Side-chain swaps in a minibinder for cytochrome b-c1 complex subunit 7

A helical methionine stands out at this site on cytochrome b-c1 complex subunit 7, from Fungi incertae sedis, where it meets a cluster of hydrophobic side chains from a 71-residue minibinder. All structures and outcomes here are computed predictions, untested by experiment.

Target sequence: MSLANYIKSSSFLKKIFVPLGNAYANAAGYRKLGLRYDDIIAEESDVVREALRRLSEKEAYDRAYRLRVAMQCSLSHTELPKEKWTKPEDDIRYLQPIIDEVEREVAERAHFDSLKPTRN

Starting binder: SKEMLRNGIFGFQIMIILLKIFLEVLREEREAADDPSEELAREFDEKDRGAREAIAALKRMRAAFEEMLAQ

Backbone model:
Amino acid sequence: MSLANYIKSSSFLKKIFVPLGNAYANAAGYRKLGLRYDDIIAEESDVVREALRRLSEKEAYDRAYRLRVAMQCSLSHTELPKEKWTKPEDDIRYLQPIIDEVEREVAERAHFDSLKPTRN
Amino acid sequence: SKEMLRNGIFGFQIMIILLKIFLEVLREEREAADDPSEELAREFDEKDRGAREAIAALKRMRAAFEEMLAQ
Repeated sequence: MSLANYIKSSSFLKKIFVPLGNAYANAAGYRKLGLRYDDIIAEESDVVREALRRLSEKEAYDRAYRLRVAMQCSLSHTELPKEKWTKPEDDIRYLQPIIDEVEREVAERAHFDSLKPTRN
Repeated sequence: SKEMLRNGIFGFQIMIILLKIFLEVLREEREAADDPSEELAREFDEKDRGAREAIAALKRMRAAFEEMLAQ
């Protein structure tokens, strides 16, 4: 594995930043790595973790595959061939609708809990 | 500018996610290396530590940018 040299130093971070410079633009540069916008949503909230748990087996597999390809591209300082870039019609917001649904469920539960009398 | 801060946060997020995938691949390679030598085991440990430290540093930078964006 050629990745050992990238882990041990600040040069690892520098190499990561340089290959991803185009992805930092507010352009669709992430598509050159085969990613969808929703692949990038931060996973640290309970809402997003629940949304990810709700993905179908196929959707979860396809997401993991896209991320592994992007990781390889980033570490080898390359982009995918143009024919393999994410096309605008394939940049499907597959996770956001589920996030919205989880948020609605949380809000609905909080509303119903506020209606429960404890000292009526 | 706020646009520059948002682009930076987005870039940090991509890098964090990709490093997490790196750790998943590393774990699979460790499991596949059935009964590794002491040298190979140390290499796995060093790669794991380096990636986790990089993730922590990127999360601190993301948090700093998020704080600046909120001002």

That methionine, target Met71, touches Leu18, Ile21, Phe22 and Val25 on the binder's first helix. Binder Phe10 and Ile14 lie against target Ile40. Binder Glu24 and Glu28 pair with target Arg68, while binder Lys20, Lys59 and Arg62 pair with target Glu44. Each variant is made from and compared with the baseline, the best design so far.

With p.Ile14Trp, predicted binding comes out far weaker than for the baseline. The first-helix isoleucine rests on target Ile40, whereas the tryptophan variant cannot be placed reliably on the target. The large, rigid ring may simply not fit.

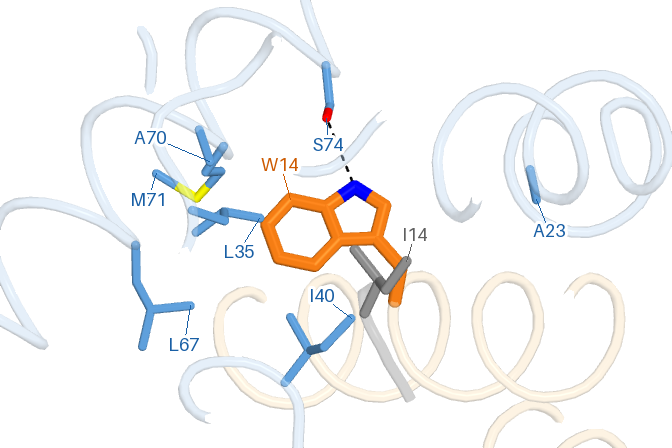
The p.Ile14Trp swap, old side chain in gray and new in orange, with target residues including Leu35, Ile40 and Leu67 in blue. Here and below, any dashes link polar atoms that lie close in one sampled model; the text follows the consensus of the predictions, so the two can differ.

In the p.Leu18Gly variant, the binder's modelled hold is much weaker. Leu18, midway along the first helix, covers target Ala70 and Met71, and without it no dependable binding arrangement emerges. Glycine removes that hydrophobic cover and may also loosen the helix.

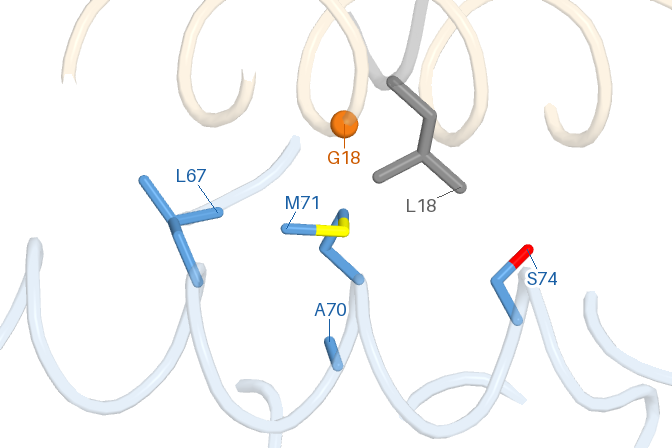
The p.Leu18Gly swap with target Leu67, Ala70, Met71 and Ser74.

After p.Ile21Trp, the binder is expected to hold on more loosely than the baseline does. Ile21 sits against target Leu67, Arg68 and Met71, and tryptophan trades Met71 for Ala64. Binder Glu24 also loses its salt bridge to target Arg68, and binder Asn7 leaves target Ala25, suggesting that the bulk shifts the helix.

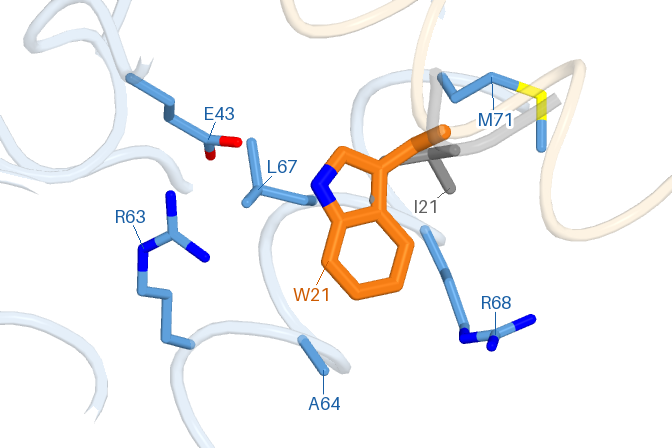
The p.Ile21Trp swap with target Ala64, Leu67, Arg68 and Met71.

The predicted interface for p.Ile14Asn is far worse than the baseline's. Isoleucine's contact with target Ile40 gives way to an uncertain placement of the binder. Asparagine is similar in size, so the likely problem is a polar amide in hydrophobic surroundings.

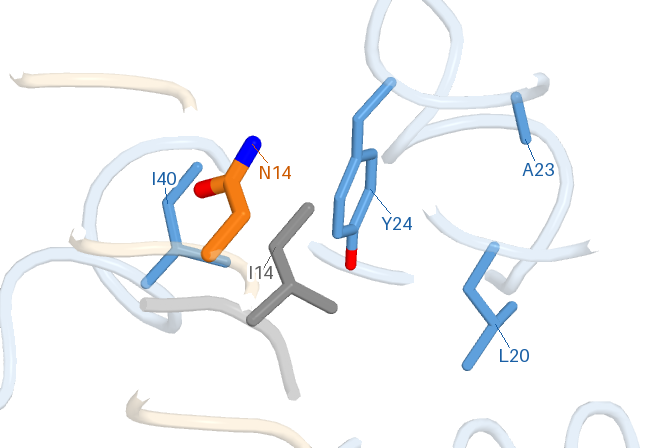
The p.Ile14Asn swap with target Leu20, Ala23, Tyr24 and Ile40.

Carrying p.Lys20Arg, the binder forms a computed interaction that roughly matches the baseline's, so lysine stays. The salt bridge from this first-helix position moves from target Glu44 to Glu43, and binder Met15 loses target Tyr24. Arginine also nears the positive target Arg63, which may offset any benefit from the new pairing.

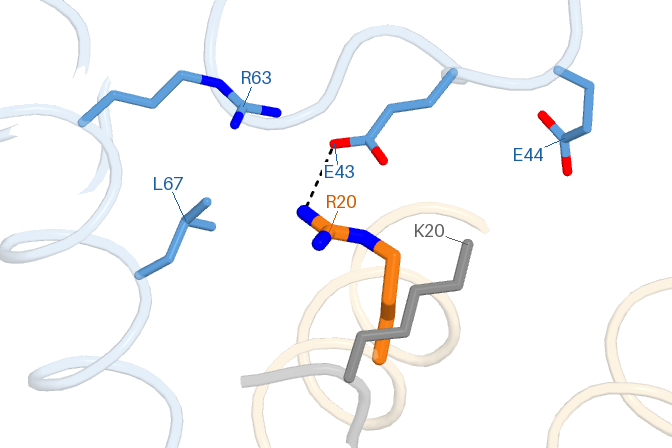
The p.Lys20Arg swap with target Glu43, Glu44 and Arg63.

For p.Ile14Leu, predicted affinity is up, and this variant becomes the baseline. Leucine keeps target Ile40 and adds Tyr24, although binder Asn7 loses target Ala25. It has isoleucine's size and hydrophobicity but branches farther from the backbone, a shape that appears to suit this patch better.

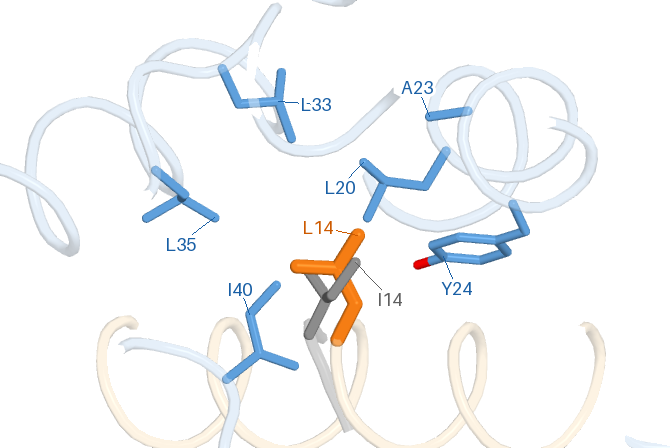
The p.Ile14Leu swap with target Tyr24, Leu35 and Ile40.

With p.Gly50Ile, modelled binding comes out weaker than for the baseline. Gly50, on the binder's second helix, only grazes target Leu13, while isoleucine presses against Phe12 and Leu13. Binder Phe10 also gains target Tyr24. These added contacts do not explain the decline, though crowding is possible.

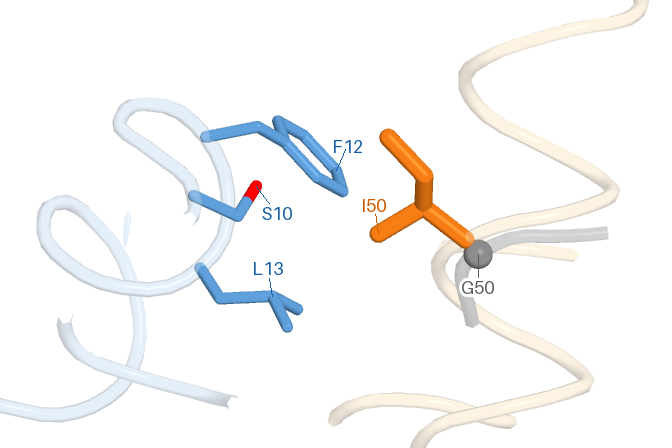
The p.Gly50Ile swap with target Ser10, Phe12 and Leu13.

In the p.Arg62Ala variant, the predicted hold on the target is far weaker. Arg62 reaches from the second helix to form a salt bridge with target Glu44, and alanine makes no lasting contact. The pairing seems important even with binder lysines available to the same glutamate.

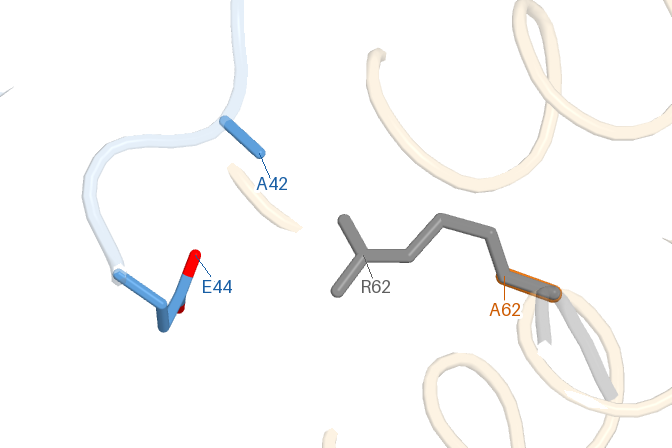
The p.Arg62Ala swap with target Ala42 and Glu44.

After p.Ile17Thr, the binder is predicted to grip more loosely than the baseline does. On the first helix, Ile17 lies against target Glu43 and Leu67, whereas threonine merely brushes Asp39, Ile40 and Leu67. The smaller, more polar side chain probably leaves this space underfilled.

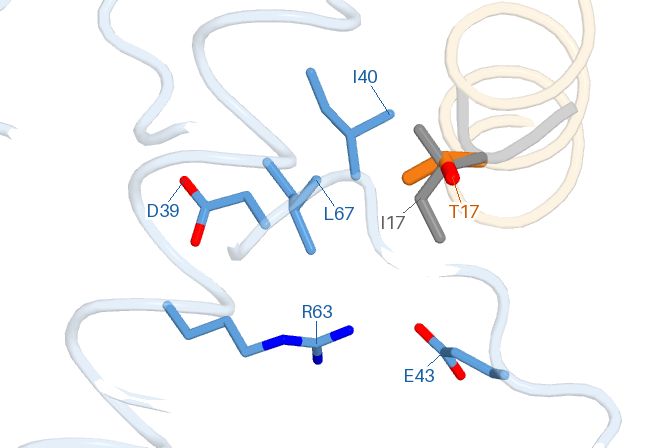
The p.Ile17Thr swap with target Asp39, Ile40, Glu43 and Leu67.

The computed interface for p.Glu53Lys is about as good as the baseline's, and the swap is not kept. Glu53 on the second helix skims target Tyr6, and lysine finds no stable partner. Reversing the charge appears to matter little at this edge of the site.

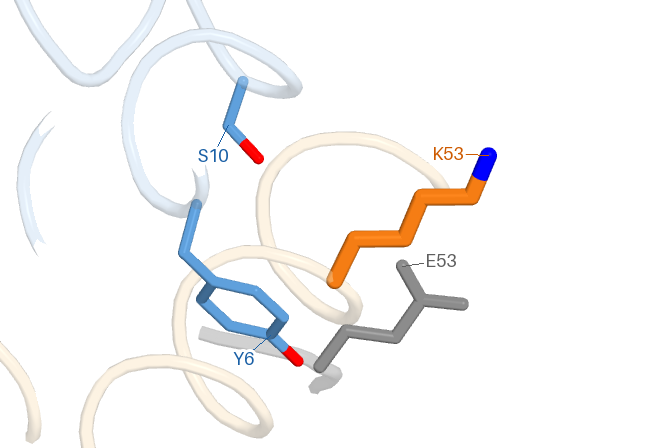
The p.Glu53Lys swap with target Tyr6 and Ser10.

Carrying p.Leu14Tyr, the binder forms a predicted interaction far weaker than the baseline's. Tyrosine retains leucine's contacts with target Tyr24 and Ile40 and adds Leu33 and Leu35, but binder Leu19 comes away from target Phe17. As with tryptophan, a rigid ring here may keep the helix from seating well.

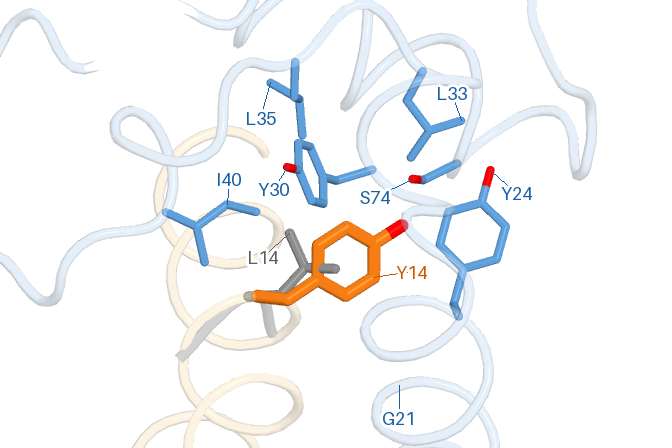
The p.Leu14Tyr swap with target Tyr24, Leu33, Leu35 and Ile40.

For p.Ile21Thr, expected affinity rises, and the swap joins Leu14 in the baseline. Threonine touches target Leu67, Arg68 and Met71 just as isoleucine does, and binder Val25 now reaches target Arg68. A smaller side chain may let this stretch of helix settle closer, which would also fit the decline with tryptophan.

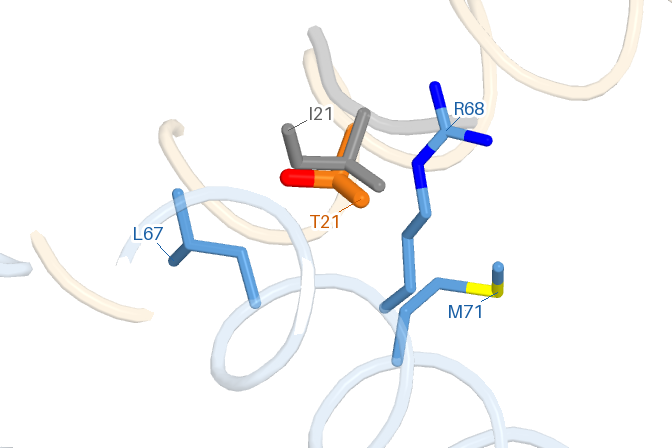
The p.Ile21Thr swap with target Leu67, Arg68 and Met71.

With p.Gly11Gln, predicted binding comes out about equal to the baseline's, and glycine stays. This first-helix glycine lightly touches target Gly21 and Ala25, while glutamine lies against target Tyr24 and hydrogen-bonds to its backbone. Binder Met15 gains target Ile7 and Tyr24. Target Glu43 gains a salt bridge from binder Lys20 but loses binder Ile17. The contacts leave the lack of improvement unexplained.

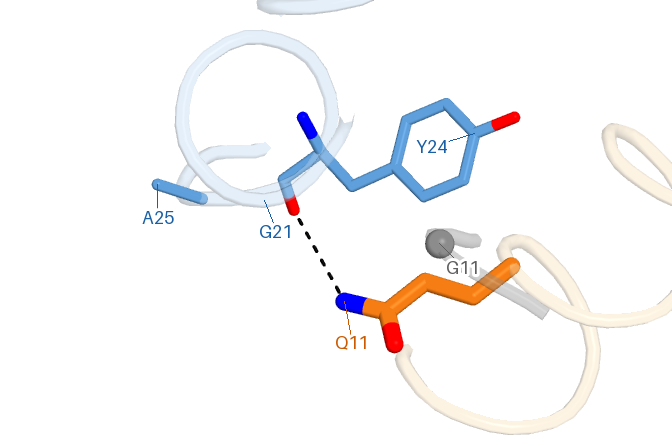
The p.Gly11Gln swap with target Gly21, Tyr24 and Ala25.

In the p.Leu14Met variant, the modelled hold is essentially unchanged, so leucine remains. In this baseline Leu14 rests on target Ile40, and methionine also reaches Tyr24, Tyr30 and Leu35. A flexible hydrophobic chain apparently fits where rings do not, though its extra reach brings no clear gain.

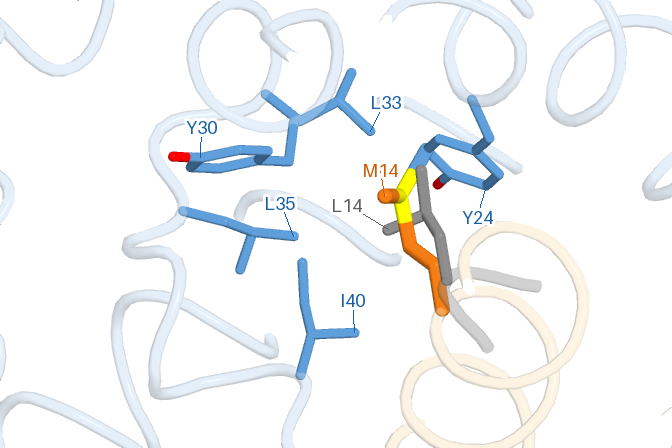
The p.Leu14Met swap with target Tyr24, Tyr30, Leu35 and Ile40.

After p.Phe44Tyr, the binder is expected to hold on about as tightly as the baseline, which stands. Neither ring at this second-helix position keeps contact with the target, so the added hydroxyl probably has little to act on.

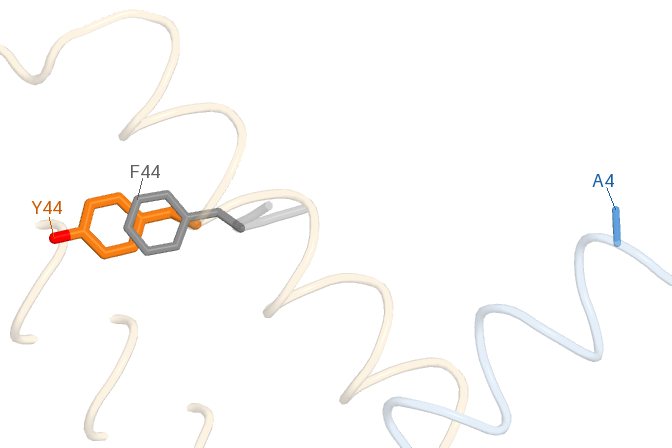
The p.Phe44Tyr swap with target Ala4.

The predicted interface for p.Lys59Arg is on a par with the baseline's, and lysine is retained. Both side chains extend from the second helix to lie along target Glu44 and pair with its charge, so they seem interchangeable. Binder Lys20 meanwhile switches from target Glu44 to Glu43.

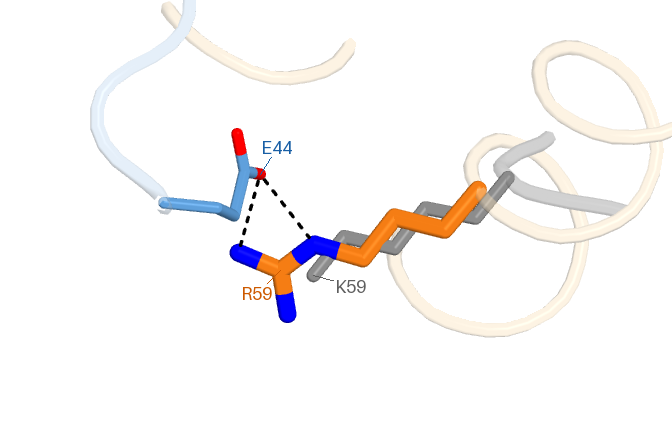
The p.Lys59Arg swap with target Glu44.

Carrying p.Asn7Asp, the binder forms a computed interaction much like the baseline's, and the swap is set aside. Asn7, early in the first helix, has only glancing contact with target Ala25 and Asn26, and aspartate has none that persists. There is probably little here to lose.

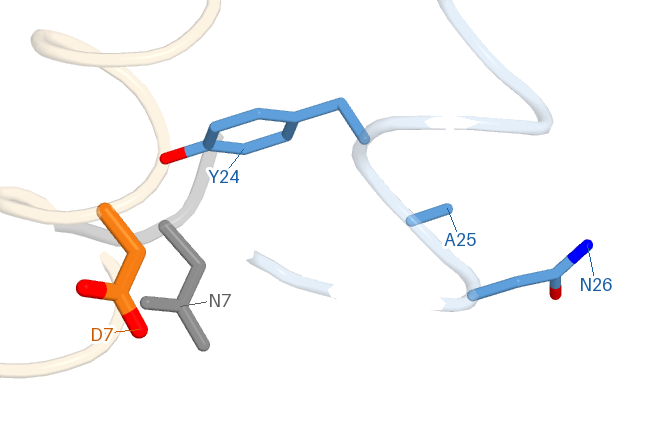
The p.Asn7Asp swap with target Tyr24, Ala25 and Asn26.

The best design overall is p.Ile14Leu + p.Ile21Thr. Its predicted binding is far better than the starting binder's, and its interface is modelled with confidence.

Final binder: SKEMLRNGIFGFQLMIILLKTFLEVLREEREAADDPSEELAREFDEKDRGAREAIAALKRMRAAFEEMLAQ

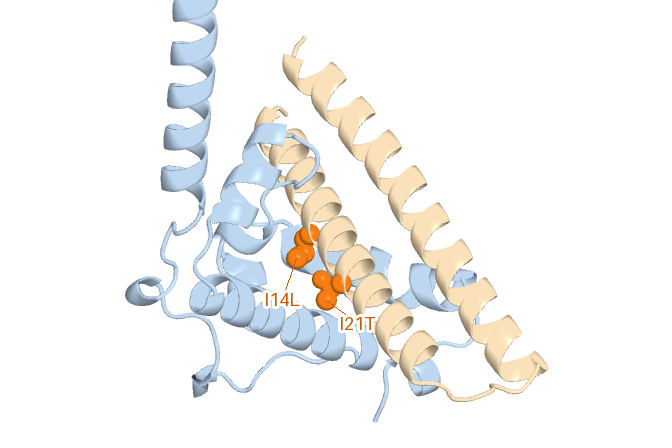
The whole final complex, target in pale blue and binder in pale orange, with binder Leu14 and Thr21 as orange spheres.

The predictions favor a hydrophobic face along the binder's first helix. Binder Phe10 covers target Ala25, Tyr30, Tyr37 and Ile40. Binder Met15, Leu18 and Leu19 gather on target Phe17, and binder Leu18, Thr21, Phe22 and Val25 on target Met71. Binder position 14 does best with leucine or methionine, and position 21 with a compact threonine. Positions 17 and 18 appear to need the hydrophobic bulk of their isoleucine and leucine.

Around that face, the predictions favor positive charge toward target Glu44, especially binder Arg62, with either lysine or arginine serving at binder positions 20 and 59. Binder Glu24 and Glu28 pair with target Arg68, though no swap tests them. The changes to avoid in the binder are aromatic rings or asparagine at 14, threonine at 17, glycine at 18, added bulk at 21 or 50, and loss of the arginine at 62. Touching more of the target is not, by itself, a sign of better predicted binding.